# Substitutions in a nanobody against acylphosphatase

An arginine on a helix is the landmark of this site on acylphosphatase from Pseudomonadota, offering a binder both a charged tip and a long hydrocarbon stem. All structures and binding effects here are computed, not measured.

Target sequence: MKTEPICRHLRIEGHVQGVYYRASLVDEARRLGLAGWVRNRLDGSVEALAQGAPAAVQALIDWAHRGPPRARVSAVRVSPAPAHAGTDFEQRETA

Starting nanobody: QVQLQESGGGLVQPGGSLRLSCAASGFTFSYYAMSWVRQAPGEGREWVSSIVADGSLIFYAKSVKGRFTIARDNVKNTLYLLMDSLKSDDTAVYYCAKFAVIGAVDPDSWGQGTQVTVSS

Computed backbone of the complex, before any changes:
């Protein structure tokens, strides 16, 4: 299994704000040993950046399609991203 | 308060085996990925192995793959490293780490370490 880190940007659409999506994503990232961040966007989407082993990043992406019980996810758009400098996974302010 | 206590280190001959343990408290152990990191005298820190919270994904550094086994017991809140076929290059202080990015050497929290010495 390849361990060289990758970094991915996620844009998560649907009924995803006000349903504990960000907090749940932070918990999942910590379970998977990922660095990055998550935040709400003003257009109603959730934006995230995730860095770590490819299999762990993919597991987060798979989770993101489901989300917490009250979320209704319509799309998860994934793209490559520049390497993230930190080792934490944090919740950032809405932008 | 996060507490990590490593144990099980010691002096062993080349080709020998050791089992390291890390007792965790002060956080919900089963919610976090965990890692082993080591530091040899005069060297930088080297990531050794990681395991995700439920144990479903496991990663090893190339230098230890096939010789070391990471495991966790989420009931006892304990992380393990079973080391087989030990070499002199494995001599180091071994640290248990919380919040480590898989492959990273700079965790948010780690313990006091346990010394492993492989010598003839």
């Amino acid at each position: 299994m390849k361990t060289e880190p990758i970094c991915r940007h996620l844009r998560i659409e649907g009924h995803v704000q006000g349903v504990y999506y960000r907090a749940s994503l932070v918990d999942e990232a910590r379970r998977l040993g990922l660095a990055g961040w998550v935040r709400n966007r003003l257009d109603g989407s959730v934006e995230a950046l995730a860095q770590g082993a490819p299999a762990a990043v993919q597991a987060l992406i798979d989770w993101a399609h489901r989300g917490p019980p009250r979320a209704r996810v319509s799309a998860v758009r994934v793209s490559p991203a520049p390497a993230h400098a930190g080792t934490d996974f944090e919740q950032r302010e809405t932008a | 308060q996060v507490q990590l206590q490593e144990s099980g280190g010691g002096l062993v001959q080349p080709g020998g085996s050791l089992r390291l343990s890390c007792a965790a408290s002060g956080f919900t152990f089963s919610y976090y990925a965990m890692s082993w990191v080591r530091q040899a005298p005069g060297e930088g820190r080297e990531w050794v192995s990681s395991i995700v919270a439920d144990g479903s994904l496991i990663f090893y550094a190339k230098s230890v793959k096939g010789r070391f086994t990471i495991a966790r017991d989420n009931v006892k809140n304990t992380l393990y490293l079973l080391m087989d076929s030990l070499k002199s290059d494995d001599t180091a202080v071994y640290y248990c780490a919380k919040f480590a990015v898989i492959g990273a050497v700079d965790p948010d929290s780690w313990g006091q370490g346990t010394q492993v010495t492989v010598s003839s």

Numbering is sequential along each chain, not by an antibody scheme. Substitutions are always in the binder.

## F59->W

Problem: Tell me if F59->W compromises predicted binding.

Solution: Yes, severely. In CDR2, F59 rests against target M1, T3 and A53. With tryptophan, this variant has no reliable placement on the target, leaving no new contacts to explain the loss.

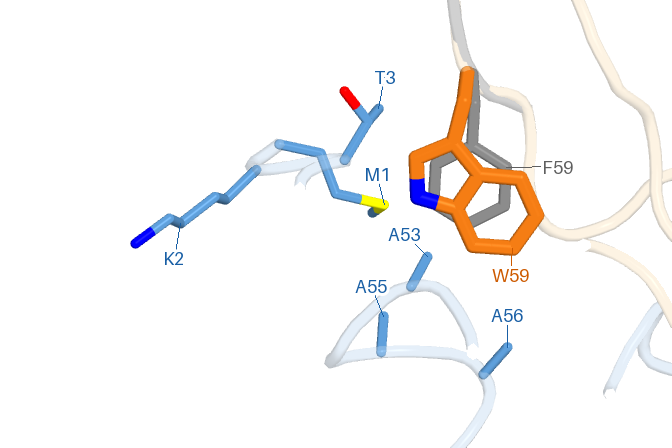
F59->W overlaid on the earlier pose, with the old side chain gray, the new one orange, and target residues, including M1, T3 and A53, blue. Dashes in these pictures mark polar contacts in a single prediction; a bond that most other predictions lack is treated as absent in the text.

## L57->I and I102->V

Problem: Does this variant gain or lose affinity?

Solution: It loses much of its predicted affinity. L57 in CDR2 meets target M1 and A55, while I102 in CDR3 touches target A53 and forms a backbone hydrogen bond with target G33. Both substitutions preserve hydrophobicity, yet the pose becomes uncertain, suggesting that shape matters at one or both positions.

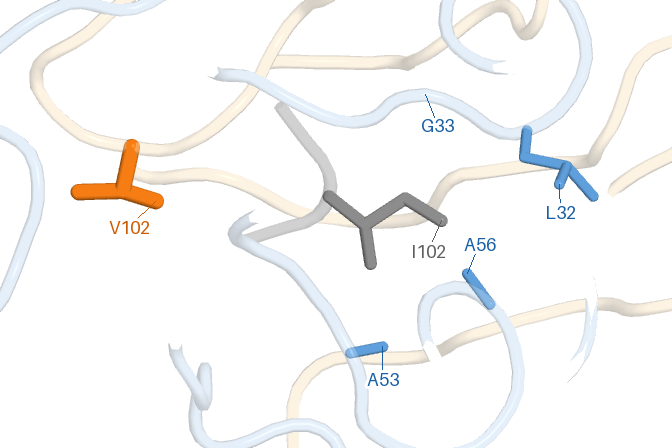
I102->V overlaid on the earlier pose, near target G33 and A53.

## A100->N and V101->N

Problem: Is this pair beneficial, detrimental or neutral?

Solution: Strongly detrimental in the prediction. In CDR3, A100 grazes target G33, and V101 lies against target A35 and T87. Two polar amides may be costly to bury here, and no dependable complex emerges.

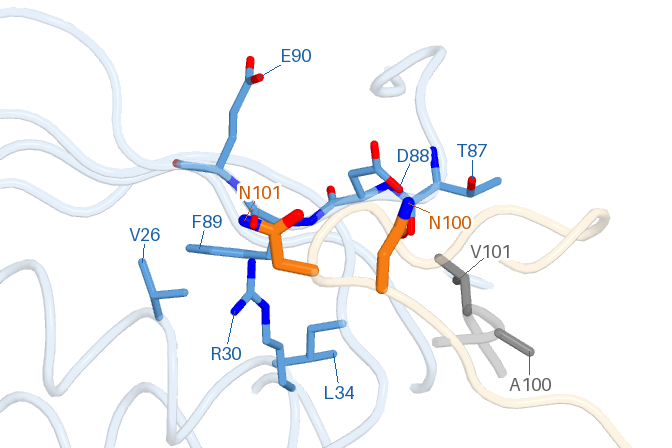
A100->N and V101->N overlaid on the earlier pose, near target L34 and T87.

## L57->F

Problem: Is the L57->F variant a stronger binder?

Solution: No, it is predicted to be far weaker, with no settled pose. A rigid aromatic ring may fit poorly where the branched leucine meets target M1 and A55.

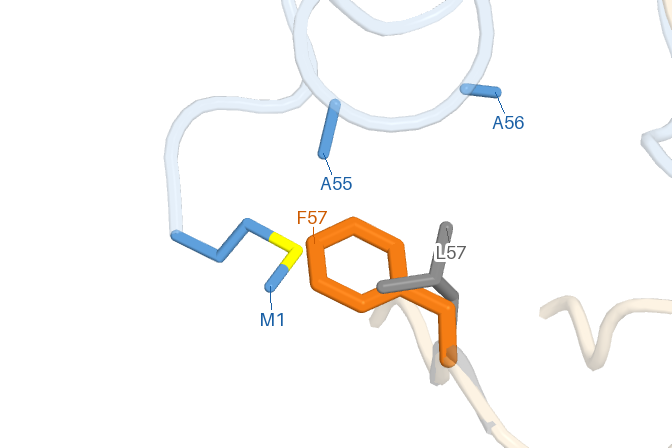
L57->F overlaid on the earlier pose, near target M1, A55 and A56.

## A33->K and D106->N

Problem: Tell me if this pair compromises binding.

Solution: Yes, predicted binding falls sharply. A33 in CDR1 shares a backbone hydrogen bond with target R30, and D106 in CDR3 skims target T87. The variant cannot be placed reliably. Lysine may be too long and too positive beside the target's arginines, though its effect is not isolated.

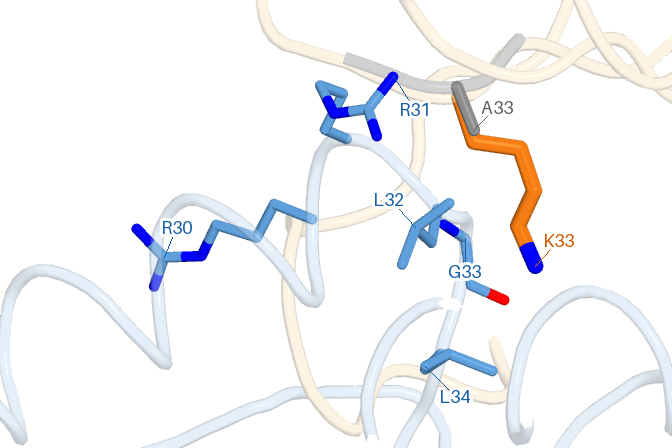
A33->K overlaid on the earlier pose, near target R30 and R31.

## P107->G

Problem: Does the P107->G variant gain or lose affinity?

Solution: It gains predicted affinity and becomes the best design so far, so G107 carries forward. Neither residue at this CDR3 position keeps a steady target contact, so direct contacts do not explain the gain. Glycine may let the loop settle differently: binder A100 now touches target T87 and forms a backbone hydrogen bond with target L34.

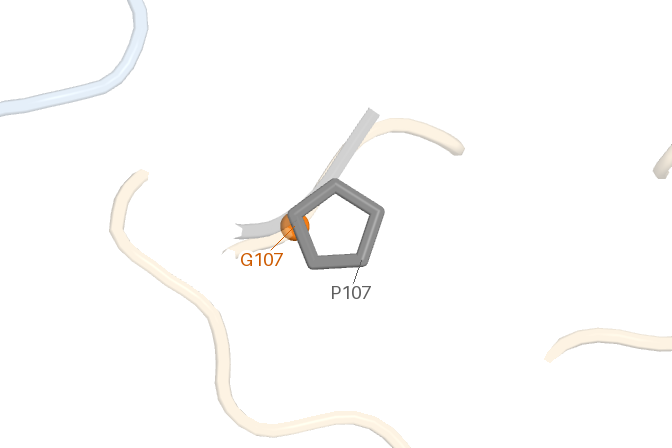
P107->G, with no target residue close enough to draw.

## A33->M and A100->F

Problem: Choose one label for this pair: beneficial, detrimental or neutral.

Solution: Detrimental, with a large predicted loss. Binder A33 and A100 bond through their backbones to target R30 and L34, respectively. Larger side chains may obstruct such a close approach, and the variant's pose is doubtful.

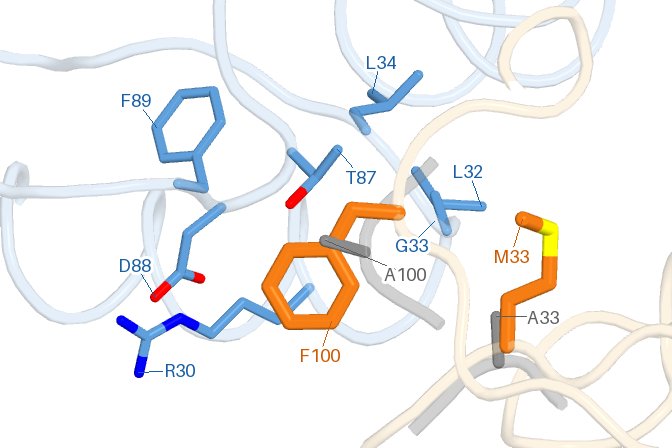
A33->M and A100->F near target R30, L34 and T87.

## F59->Y and I102->H

Problem: Is this variant a stronger binder?

Solution: No, it is modelled as much weaker. F59 covers target M1, T3, A53 and A55, while I102 sits against target G33 and bonds to its backbone. Both substitutions bring polar groups to largely nonpolar contacts, which may be why no convincing pose remains.

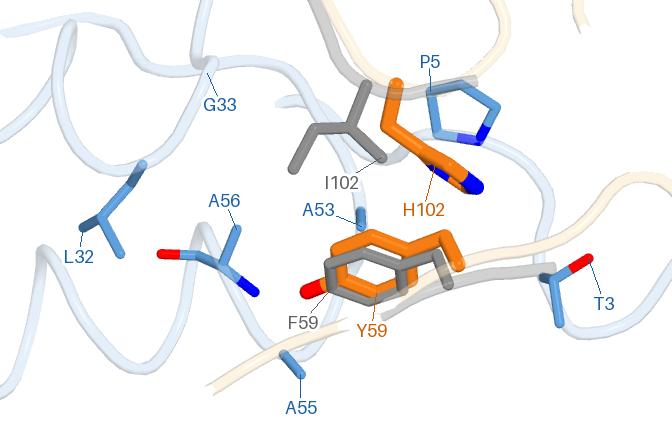
F59->Y and I102->H near target T3, G33 and A53.

## Y32->D and I102->S

Problem: Do these substitutions compromise binding?

Solution: Yes, computed binding suffers badly. Y32 in CDR1 lies along target R30, and I102 covers target G33. Aspartate could in principle pair with arginine, but no clear arrangement emerges, perhaps because both substitutions remove packing surface.

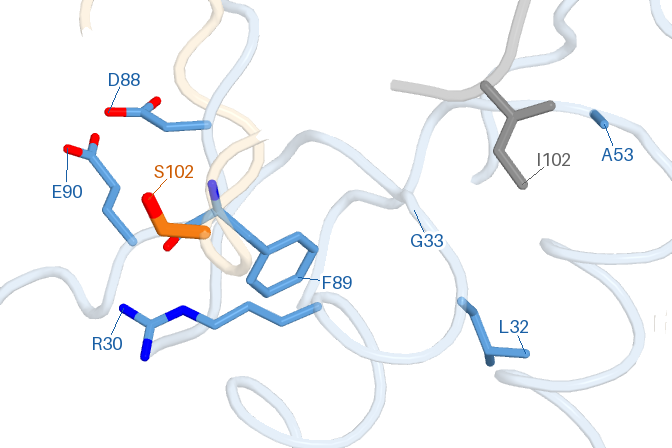
I102->S overlaid on the earlier pose, near target G33 and A53.

## L57->H and F59->H

Problem: Tell me whether this variant gains or loses affinity.

Solution: Predicted affinity drops steeply. L57 and F59 together cover the patch around target M1 and A55. Polar imidazoles probably replace this hydrophobic pair poorly, and their own contacts cannot be assigned.

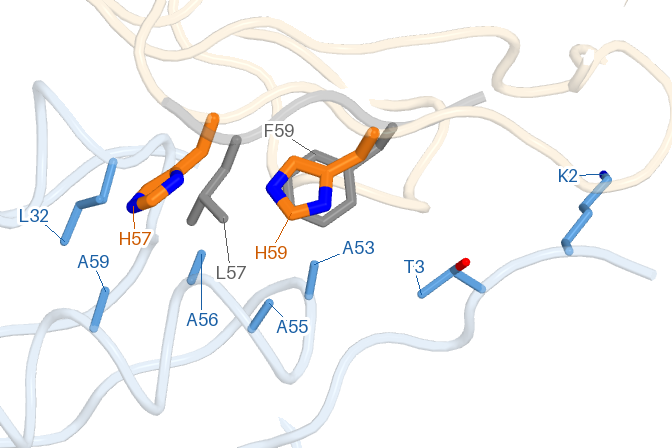
L57->H and F59->H near target T3, A53 and A55.

## L57->Y

Problem: Is L57->Y beneficial, detrimental or neutral?

Solution: Highly detrimental to predicted binding. Leucine's contacts with target M1 and A55 give way to an uncertain pose. Tyrosine fares like phenylalanine, suggesting that the position suits leucine's particular shape.

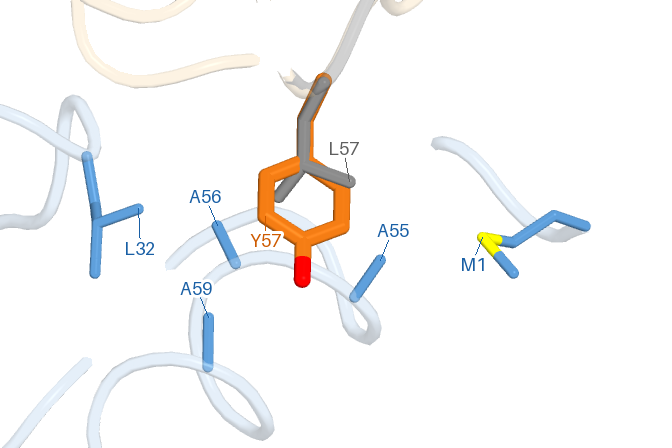
L57->Y near target M1, A55 and A56.

## A100->Q and V101->T

Problem: Does this pair make a stronger binder?

Solution: No, it is predicted to bind more weakly. A100 bonds to the backbone of target L34 and touches target T87, whereas Q100 only brushes target D88. V101 rests on target A35 and T87, whereas T101 just reaches target R30. Binder I102 also loses its backbone bond to target G33, so the more polar pair appears to unseat CDR3.

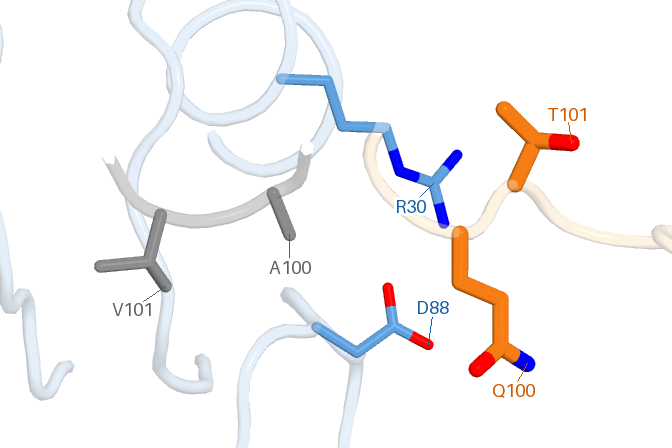
A100->Q and V101->T near target R30 and D88, with the old binder overlaid on the new pose.

## A100->Y and I102->N

Problem: Tell me if these substitutions compromise binding.

Solution: Yes, the expected loss is large. A100 and I102 hold CDR3 to the backbone of target L34 and G33, and the variant has no trustworthy pose. Added bulk at 100, added polarity at 102, or both could be responsible.

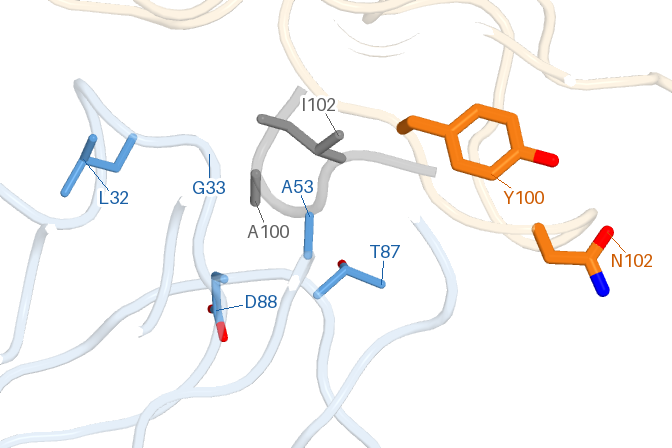
A100->Y and I102->N overlaid on the earlier pose, near target G33 and T87.

## V52->Y and F59->M

Problem: Does affinity rise or fall with this pair?

Solution: Computed affinity falls a long way. V52 in CDR2 touches target L32, and F59 spans the patch around target T3 and A53. Tyrosine may crowd the first contact and methionine may cover the second poorly, but the new geometry is unresolved.

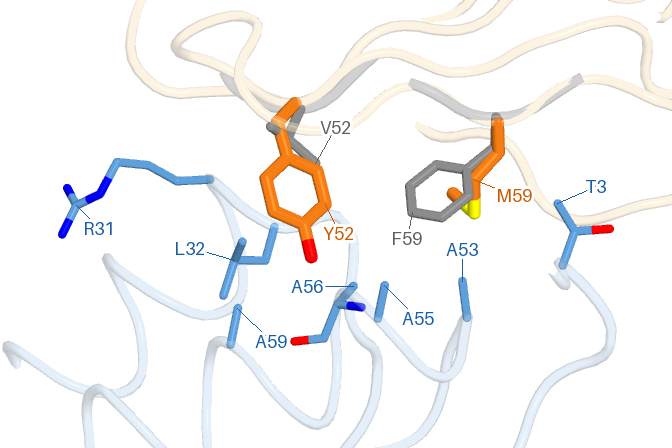
V52->Y and F59->M overlaid on the earlier pose, near target T3, L32 and A53.

## Y31->K and A104->S

Problem: Which label fits this pair: beneficial, detrimental or neutral?

Solution: Beneficial in the prediction, and both join G107 in the best design so far. In CDR1, K31 only grazes target R30 and R31, as tyrosine does. In CDR3, A104 has no lasting contact, while S104 lightly touches target T87. Binder D106 now also settles against that threonine. This may help, but neither substitution can be credited alone.

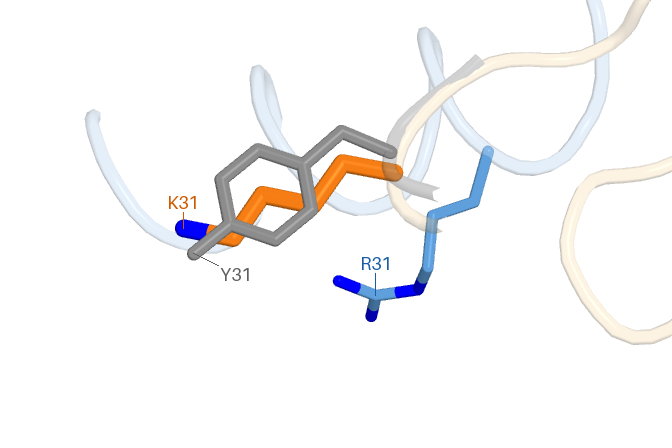
Y31->K near target R31.

## V101->L

Problem: Is the V101->L variant a stronger binder?

Solution: No, it is predicted to bind about as well, so V101 stays. Leucine keeps the contact with target A35 and trades target T87 for L34, while binder L57 gains target A56. The position seems to accept either aliphatic side chain.

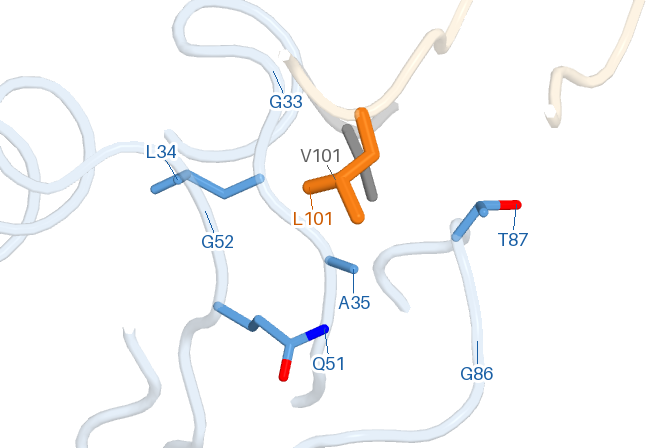
V101->L near target L34, A35 and T87.

## I102->G

Problem: Tell me if I102->G compromises binding.

Solution: Yes, predicted binding is greatly weakened. I102 lies against target G33 and A53 and bonds to the backbone of the former. Glycine could still make that bond, yet no reliable pose results, suggesting that the side chain supplies needed packing or restrains the loop.

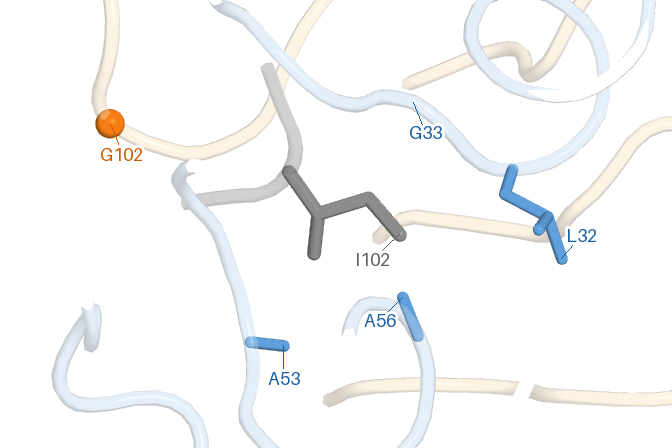
I102->G overlaid on the earlier pose, near target G33 and A53.

## Y32->N and A33->P

Problem: Does this variant gain or lose affinity?

Solution: It loses heavily in the prediction. Y32 and A33 both engage target R30, and the variant's placement is unclear. Asparagine lacks the broad ring, while proline restricts the backbone and has no amide hydrogen to donate, so either could undo this contact.

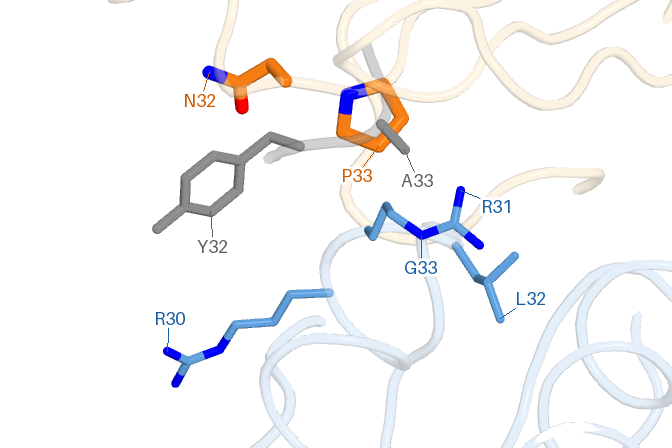
Y32->N and A33->P near target R30 and R31.

## G55->S and F59->W

Problem: Is this pair beneficial, detrimental or neutral?

Solution: Beneficial to predicted binding, and both are kept. In CDR2, neither G55 nor S55 holds a target contact. W59 retains target M1, T3 and A53, trades target A55 for A56, and adds a hydrogen bond to the backbone of target K2. Elsewhere, binder I102 loses its bond to target G33, and binder D106 its packing against target T87.

F59->W alone fares very badly in the starting design, so tryptophan's fit appears to depend on S55, the substitutions already carried forward, or both.

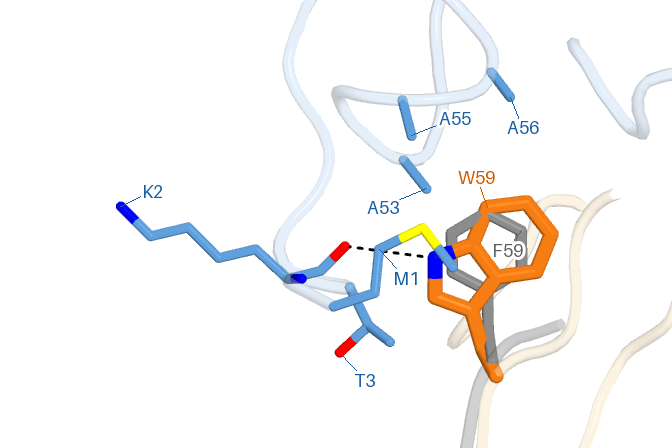
F59->W near target M1, K2, T3, A53 and A56.

## The best design overall

The best design carries Y31->K, G55->S, F59->W, A104->S and P107->G. It is predicted to bind far better than the start, with a confidently modelled interface.

Final sequence: QVQLQESGGGLVQPGGSLRLSCAASGFTFSKYAMSWVRQAPGEGREWVSSIVADSSLIWYAKSVKGRFTIARDNVKNTLYLLMDSLKSDDTAVYYCAKFAVIGSVDGDSWGQGTQVTVSS

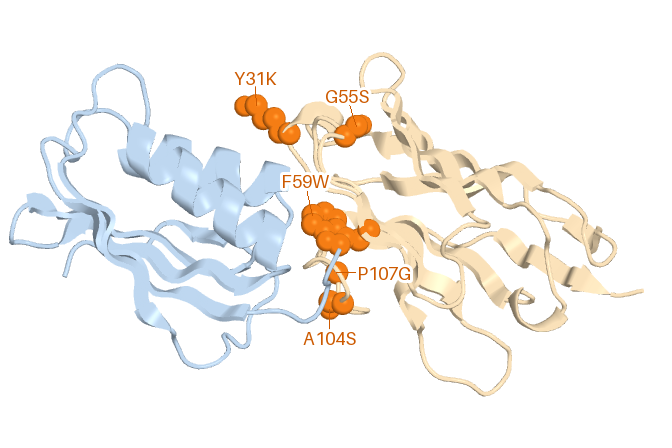
The final complex, with the target pale blue, the binder pale orange, and side chains that differ from the start as orange spheres.

## What this target wants from a binder

At the helix bearing target R30 and R31, the predictions favor close backbone contact. Binder A33 hydrogen bonds to the first arginine, and binder K31 and A53 to the second. They also favor a small side chain at binder position 33, with the aromatic Y32 and F99 against target R30 and the compact V52 against target L32.

Around the target's N-terminus and nearby alanines, they favor leucine at binder position 57 and an aromatic ring at 59, either phenylalanine or, in a suitable background, tryptophan. Framework W47 adds a contact with target T3.

Along target G33 to A35, they favor a CDR3 with a small A100, valine or leucine at 101, and isoleucine at 102. Farther along that loop, glycine is preferred to proline at 107.

The predictions argue against aromatics at binder position 57 and glycine at 102. Less directly, because the evidence comes from paired substitutions, they also disfavor bulk at 33, 52 or 100, loss of the ring at 32, and polar replacements at 101 or 102.